Researcher: The binder, an antibody Fv, covers a mostly helical surface of a bacterial rhodanese domain-containing protein.

The target: MYEITPAEAKARLEAGEAKLIDVRERVEWETARIEGSELVPMGDLRQELQRLEALAEESLLVIVCHHGVRSLRVVNWLRSQGVDNCVSMAGGIERWSTQVDAAVPRY

The starting design: VH: QVQLQQSGAELMKPGASVKISCKATGYTFTEYYMEWVKQRPGHGLEWIGEIDPESGVTHYNEKFKGKATFTADKSSNTAYMQLSSLTSEDSAVYYCARENEELLSGIAYWGQGTSVTVSS VL: DIKMTQSPSSMYASLGERVTITCKASQDITKWLNWFQQKPGKSPKTLIYRASKLADGVPSRFSGSGSGQDYSLTISSLEYEDMGIYYCLQNYNYPFTFGSGTKLEIK

This is the structural model for those sequences.
């Protein structure tokens, strides 16, 4: 399974079973973000691959972007590089804001 | 079929500005970065920069900061590059190009090119 | 900026000959390298990405190899349609940079 719903992602994060990786640009992250997320812009992924592989050995990586399109591409890419313990959050930050935490601004 | 259709050739005077369009069809426009490349005879190919059509975020080659400005219109699936304060050094063919389906893997598809000629 | 030193700048080769074109990067680019072919009056065409992966529709006589700083494009048996200018591009780090090109002519 390549995707996870925002509700499921919240449950896994609260249980300490997952880490949230935000692949948007810094300006987007500064506008709106999920508390506890780590920013890894898509352009940095080549340099961060080894570290993300190590993180994925310990926790499910939940990859997030604005609408879930970029993050799904990132999950496909990570798995092609041997990082299998990752999923994309369906609907991204937008769906998180509308369905999980209205305190996260929409933009 | 991925297609990138660029606007036509431009004859420009020094000091003017020009805006080149790149209309994308055959894929989801906001899913892929758009690259811009300059080709001048005797100087080969130069990467100008890229734009993420989803967020509007850009990365410019420092050489072209202040010269080139990228925008993207999601409603028309069209990327734009504006070149300002034109000089003879700006006479070139300009390409838009879409990144590879495999993320972070470079350029896969090229527009037909737009010739810009700056006359004195 | 990562400098791409491409050689030779031009060459003549016979039909059926094995042709090798090289690019050297000024630093390790960990295989984030493309090869393009450009015929007169045409847009560039992508041949190889990720140093060795063949783009869709590209004949199998083309191959790419290399790692670290040193990369090669090989045409196993030259055909008339292979005349043109060949460019490498590193896309490891910003700004992305091209080699200066290799003009290939058939004698």
């Amino acid at each position: 399974m390549y995707e996870i719903t925002p509700a499921e992602a919240k449950a896994r994060l609260e249980a300490g079973e997952a880490k949230l990786i935000d692949v948007r640009e810094r300006v987007e992250w500064e506008t709106a973000r999920i508390e506890g997320s780590e920013l890894v812009p898509m352009g940095d992924l080549r340099q961060e691959l080894q570290r993300l592989e190590a993180l994925a050995e310990e926790s499910l990586l939940v990859i997030v972007c604005h609408h879930g399109v970029r993050s799904l591409r990132v999950v496909n890419w990570l798995r092609s590089q041997g990082v299998d313990n990752c999923v994309s959050m369906a609907g991204g930050i937008e769906r998180w804001s509308t369905q999980v935490d209205a305190a996260v601004p929409r933009y | 079929q991925v297609q990138l259709q660029q606007s036509g050739a431009e004859l420009m005077k020094p000091g003017a500005s020009v805006k080149i369009s790149c209309k994308a069809t055959g894929y989801t426009f906001t899913e892929y970065y758009m690259e811009w490349v300059k080709q001048r005879p005797g100087h080969g190919l130069e990467w100008i920069g890229e734009i993420d059509p989803e967020s509007g975020v850009t990365h410019y080659n420092e050489k072209f900061k202040g010269k080139a400005t990228f925008t993207a219109d999601k409603s028309s699936n069209t990327a734009y590059m504006q070149l300002s304060s034109l000089t003879s050094e700006d006479s070139a063919v300009y390409y838009c190009a879409r990144e590879n389906e495999e993320l972070l893997s470079g350029i896969a598809y090229w527009g037909q090119g737009t010739s810009v000629t700056v006359s004195s | 900026d990562i400098k791409m030193t491409q050689s030779p700048s031009s060459m003549y080769a016979s039909l059926g000959e094995r042709v090798t074109i090289t690019c050297k990067a000024s630093q390790d680019i960990t295989k984030w390298l493309n090869w393009f072919q450009q015929k007169p009056g045409k847009s560039p065409k992508t041949l190889i990405y990720r140093a060795s992966k063949l783009a869709d529709g590209v004949p199998s006589r083309f191959s790419g190899s290399g790692s670290g700083q040193d990369y090669s494009l090989t045409i196993s048996s030259l055909e008339y349609e292979d005349m043109g200018i060949y460019y490498c591009l590193q896309n490891y780090n910003y700004p992305f940079t091209f080699g200066s090109g290799t003009k290939l002519e058939i004698k």

What does that surface offer?

Modeller: A hydrophobic patch of M42, L45, V74 and W77, bordered by R46, R70 and R73, with acidic E25 and E28 to one side. Those are target residues; binder residues are always marked heavy or light, numbered sequentially along each chain. All structures and binding effects here are computed, not measured. Each mutant is compared with the parent sequence, the best so far, which only an improvement replaces.

Researcher: Consider heavy E to R at position 99 and L to A at 103, with light Y to F at 94 and F to R at 96. Do they raise, lower or preserve binding?

Modeller: They lower predicted binding sharply, leaving no reliable placement. Heavy E99 pairs with R73, and heavy L103 lies against M42, R73, V74 and W77. Reversing that charge and shrinking that side chain could both hurt.

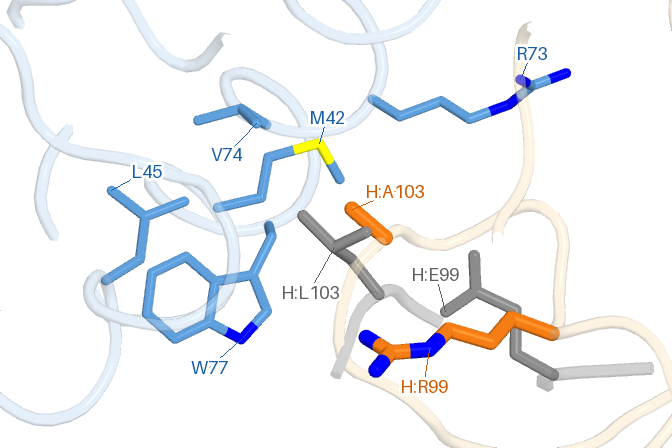
Heavy L103A and E99R near M42, R73, V74 and W77, with old side chains gray, new ones orange and target residues blue. Throughout, dashed lines are the polar contacts of just the one model drawn; some don't hold up in repeat predictions, and the text doesn't count them.

Researcher: What do heavy Y to Q at position 33 and light R to L at 50 do?

Modeller: Predicted binding holds steady. Heavy 33 loses its hydrogen bond to E25 and its contact with M42, and light 50 stops grazing Q81, so these seem dispensable here.

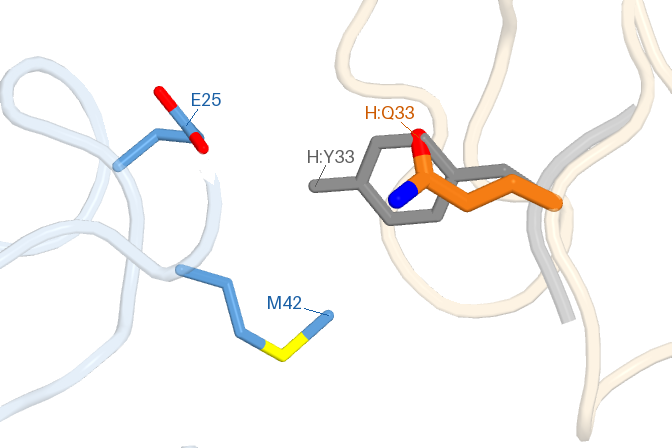
Heavy Y33Q near target E25 and M42.

Researcher: Would light W to F at position 32 and N to K at 93 help or hurt?

Modeller: Neither, in the prediction. The smaller ring keeps R46 but loses W77, heavy L104 loses L45, and light 93 still only brushes Q47.

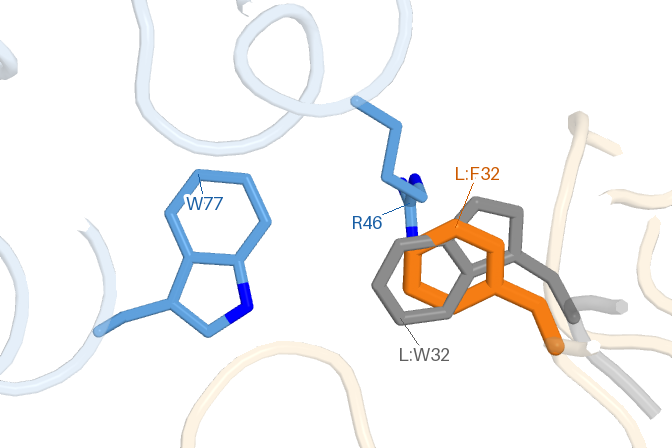
Light W32F near target R46 and W77.

Researcher: Consider heavy E to K at position 54, L to T at 103 and L to F at 104, with light Y to L at 94. Where does binding go?

Modeller: Far down in the prediction, with no trustworthy complex. In the parent sequence both leucines of heavy CDR3, the third binding loop, cover the hydrophobic patch, heavy L104 meeting L45, R46 and W77. A polar threonine and a bulky ring may fit it poorly.

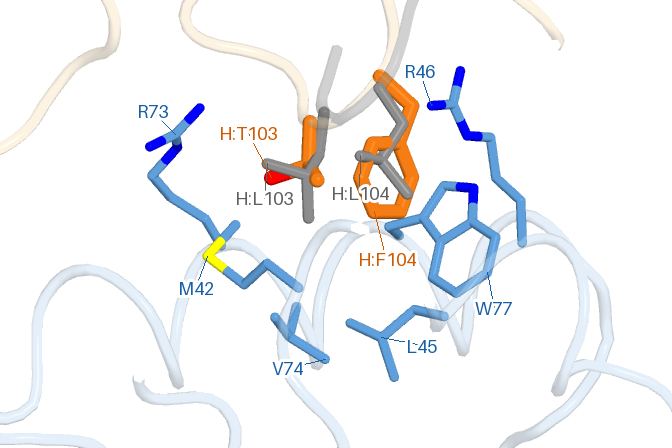
Heavy L104F and L103T near target M42, L45 and W77.

Researcher: What do heavy V to L at position 57, L to R at 103 and L to V at 104 do?

Modeller: They greatly weaken predicted binding, and the docking is uncertain. Heavy 103 would bring a positive charge to a hydrophobic spot beside R73, though changing heavy V57, which rests against E25, or shortening heavy L104 may also matter.

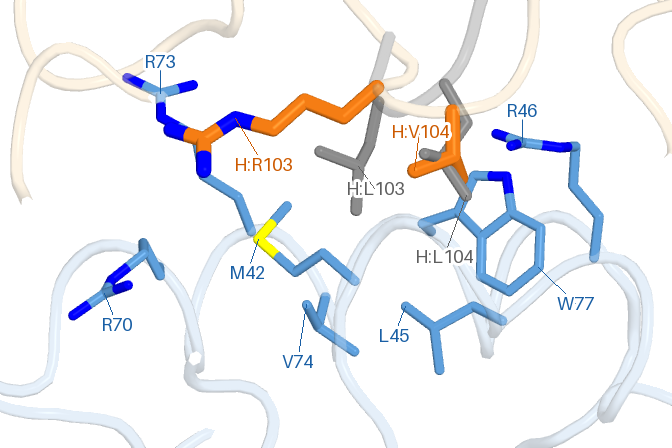
Heavy L103R and L104V near target M42, R73 and W77.

Researcher: Would heavy Y to K at position 32, D to Y at 52 and L to Y at 103 help or hurt?

Modeller: Hurt, as modelled. Heavy 32 trades a ring against R73 for a repelling charge, heavy 52 loses its salt bridge to R70, and heavy 103 loses V74. A new bridge from heavy E54 to R70 apparently cannot compensate.

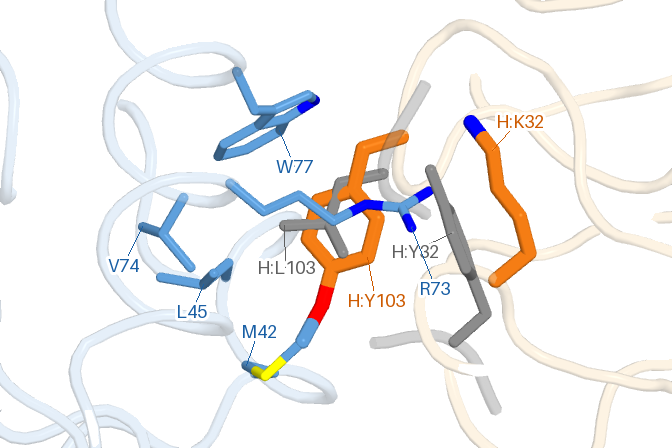
Heavy L103Y and Y32K near target R73, V74 and W77.

Researcher: Consider heavy L to V at position 103, with light W to F at 32 and F to W at 96. Is binding raised, lowered or preserved?

Modeller: Raised, by prediction, so this becomes the parent sequence. Valine keeps leucine's hydrophobic contacts, though not its backbone hydrogen bond to W77, and heavy T30 and E31 gain backbone bonds to R70. Light F32 again loses W77, and light W96 makes no lasting contact. A compact side chain may seat the loop better, but no mutation is isolated.

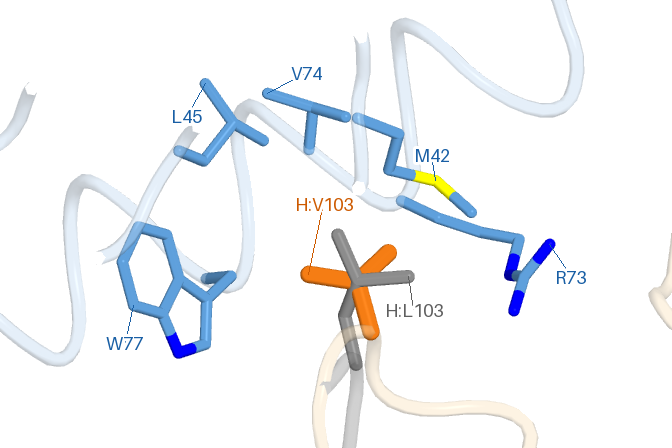
Heavy L103V near target M42, R73, V74 and W77.

Researcher: What do heavy D to E at position 52, N to L at 100 and E to S at 102 do, with light R to K at 50?

Modeller: Predicted binding falls steeply, with no dependable arrangement. Heavy D52 bridges to R70 close to E25 and E28, where a longer acid may be awkward. Heavy N100's backbone bond to R73 could also suffer; the other positions only skim the target.

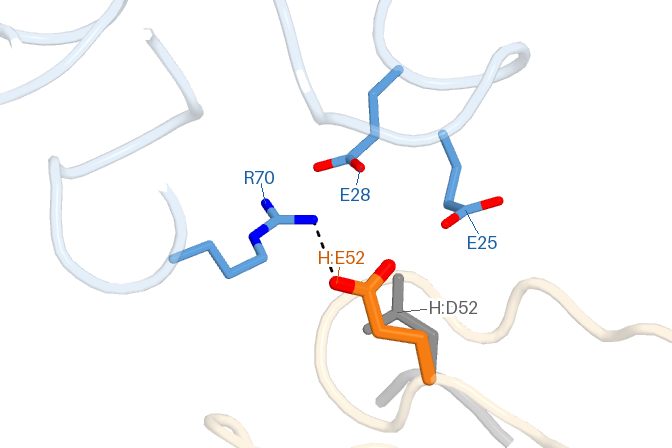
Heavy D52E near target E25, E28 and R70.

Researcher: Would heavy Y to N at position 32, D to L at 52 and V to I at 57, with light R to Y at 50, help or hurt?

Modeller: Hurt badly, in a prediction that cannot settle the binder's position. The mutant removes both the ring against R73 and the acid paired with R70, plausibly undermining its hold on these arginines.

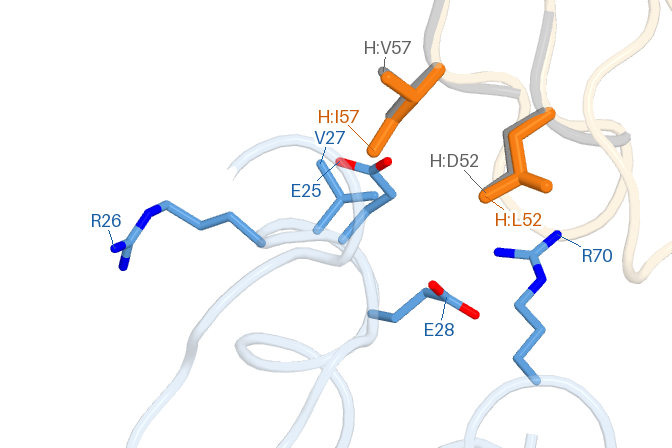
Heavy D52L and V57I, overlaid on the parent sequence's pose, near target E25, E28 and R70.

Researcher: Consider heavy T to P at position 58 and light Y to S at 94. What happens to binding?

Modeller: It is predicted to rise, and both mutations carry forward. Neither position holds the target before or after. Heavy E54 settles against R70 while heavy T30 and E31 lose their backbone bonds to it. The contacts don't explain the gain.

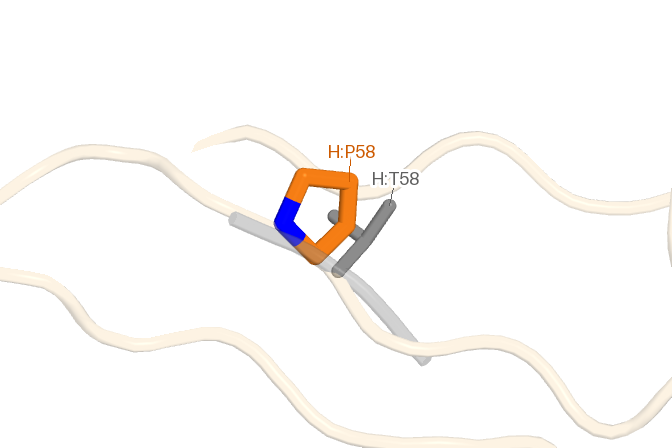
Heavy T58P, with no target residue close enough to draw.

Researcher: What do heavy S to A at position 55 and E to D at 101 do, with light N to H at 91 and N to K at 93?

Modeller: They strengthen predicted binding, giving a new parent sequence. Light 91 goes from no stable contact to hydrogen bonding with R46, through both backbone and side chain. Heavy A55 stays against E25 and E28, heavy D101 keeps the backbone bond to R73, and light K93 grazes Q47. The histidine is a plausible contributor, though never changed alone.

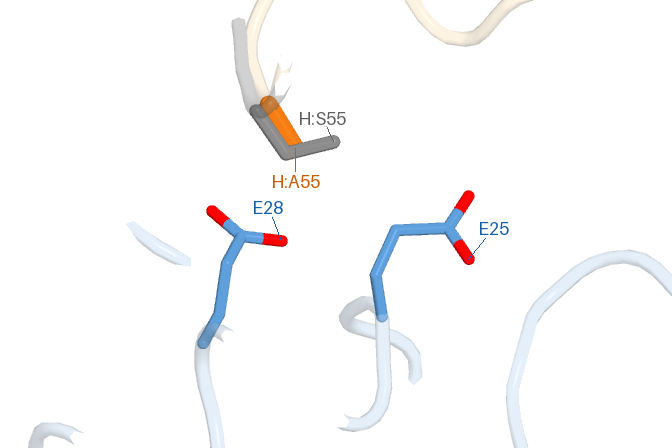
Heavy S55A near target E25 and E28.

Researcher: Would heavy Y to E at position 32, with light F to W at 32 and H to W at 91, help or hurt?

Modeller: Hurt considerably, as computed. Heavy E32 bridges to R73, but heavy E99 and N100 lose their bonds to it, suggesting the new acid displaces established partners. Light W32 keeps the same contacts, while light W91 retains only the backbone bond to R46.

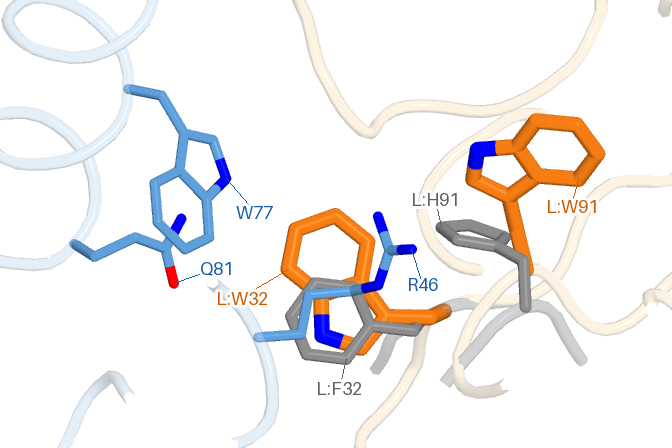
Light F32W and H91W near target R46 and W77.

Researcher: Consider heavy D to N at position 101 and light Y to W at 92. Do they raise, lower or preserve binding?

Modeller: They preserve predicted binding. Heavy 101 bonds to R73 through the backbone, so its charge seems unnecessary. Light W92 still lies against R46 and bonds to Q47, adding contact there without clear benefit.

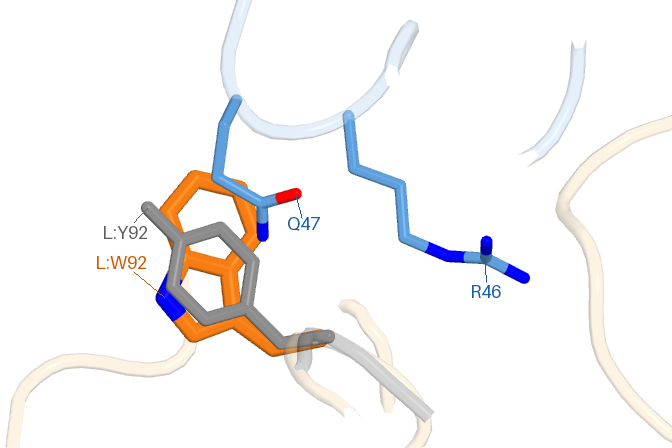
Light Y92W near target R46 and Q47.

Researcher: What do heavy E to D at position 31 and P to T at 53 do, with light T to S at 30 and L to V at 33?

Modeller: Nothing notable to predicted binding. The shorter heavy D31 loses V69 but keeps the backbone bond to R73. The other positions stay off the target.

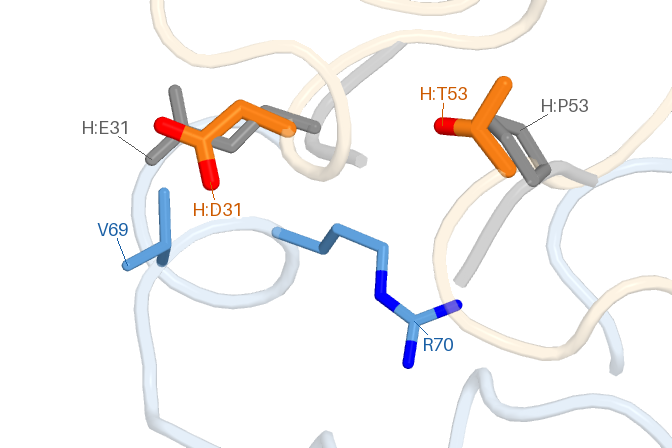
Heavy E31D and P53T near target V69 and R70.

Researcher: Would heavy D to N at position 52, V to N at 57, E to D at 102 and V to F at 103 help or hurt?

Modeller: Hurt greatly, by prediction. Both asparagines hydrogen bond to E25, but the salt bridge to R70 is gone, and heavy F103 reaches L45 while losing R73. Those arginine contacts may be worth more than the new ones.

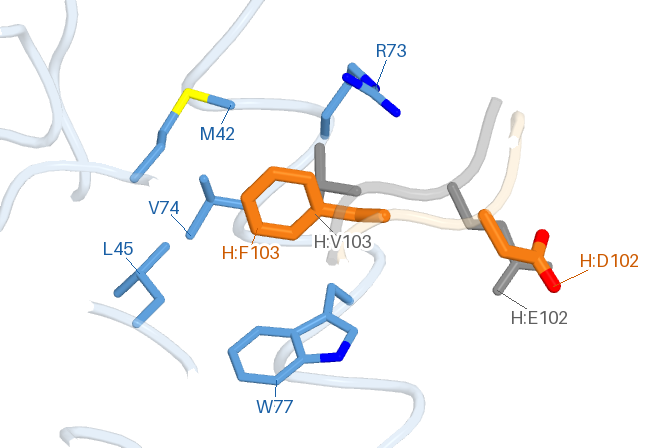
Heavy V103F and E102D near target L45, R73 and W77.

Researcher: Consider heavy V to D at position 57, L to F at 104 and S to E at 105. Which way does binding move?

Modeller: Sharply down, as modelled. Heavy D57 puts an acid beside E25, and heavy E105 loses a faint contact with R46. Heavy F104 adds M42, but heavy V103 loses V74 and light F32 loses W77, perhaps because the ring crowds its neighbours.

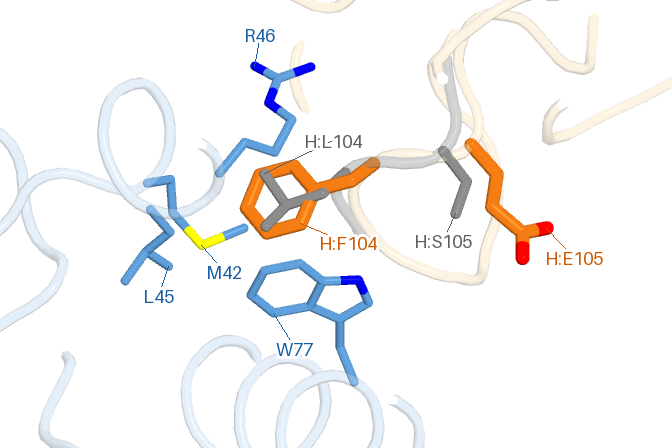
Heavy L104F and S105E near target M42, L45, R46 and W77.

Researcher: What do heavy H to Y at position 59 and light K to D at 93 do?

Modeller: They weaken predicted binding. Tyrosine keeps histidine's hydrogen bond to E25 and lies closer against it, while light 93 stops brushing Q47. These small shifts leave the drop unexplained.

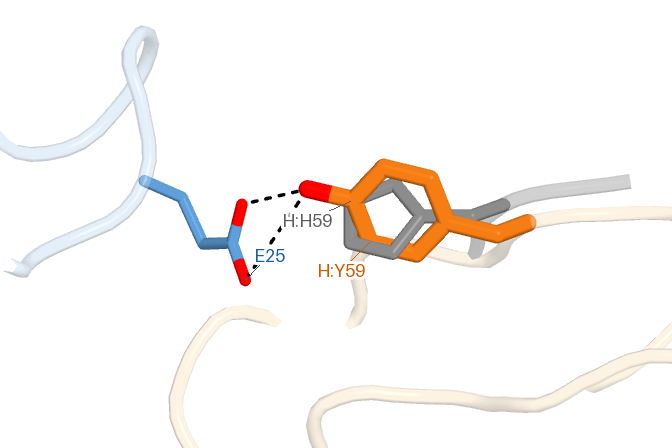
Heavy H59Y near target E25.

Researcher: Would heavy Y to N at position 32, V to Y at 103 and L to I at 104 help or hurt?

Modeller: Hurt a great deal, in the prediction. Heavy I104 keeps leucine's contacts, but heavy Y103 loses V74 and W77, and heavy N32 hardly reaches R73. Poorer coverage of the patch and that arginine is a likely cause.

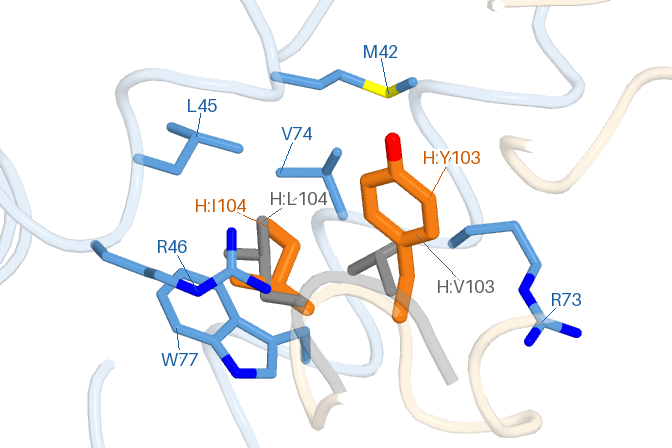
Heavy L104I and V103Y near target R73, V74 and W77.

Researcher: Which design is best overall?

Modeller: The one carrying heavy S55A, T58P, E101D and L103V with light W32F, N91H, N93K, Y94S and F96W. Its interface is confidently modelled, and it is predicted to bind far better than the start.

Its sequence: VH: QVQLQQSGAELMKPGASVKISCKATGYTFTEYYMEWVKQRPGHGLEWIGEIDPEAGVPHYNEKFKGKATFTADKSSNTAYMQLSSLTSEDSAVYYCARENDEVLSGIAYWGQGTSVTVSS VL: DIKMTQSPSSMYASLGERVTITCKASQDITKFLNWFQQKPGKSPKTLIYRASKLADGVPSRFSGSGSGQDYSLTISSLEYEDMGIYYCLQHYKSPWTFGSGTKLEIK

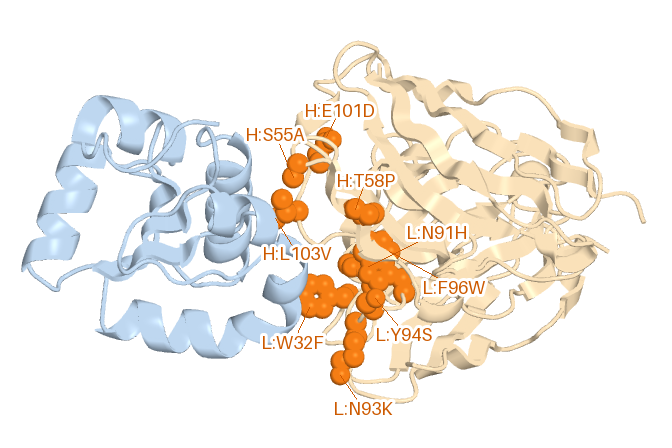
The final complex, with the target pale blue, the binder pale orange and changed side chains as orange spheres.

Researcher: What does this target want from a binder?

Modeller: The predictions favor aliphatic side chains over the hydrophobic patch: valine or leucine at heavy 103 and leucine at heavy 104. Around it, they favor partners for the arginines: heavy Y32 and E99 for R73, heavy D52 for R70, and light H91 with aromatics at light 32 and 92 for R46. Heavy 31 and 101 bond through the backbone and tolerate conservative changes.

Since mutations always come in groups, the cautions are inferences. The predictions disfavor rings at heavy 103 or 104, tiny, polar or charged residues at heavy 103, like charges facing R73 or E25, and replacing heavy Y32, D52 or V57.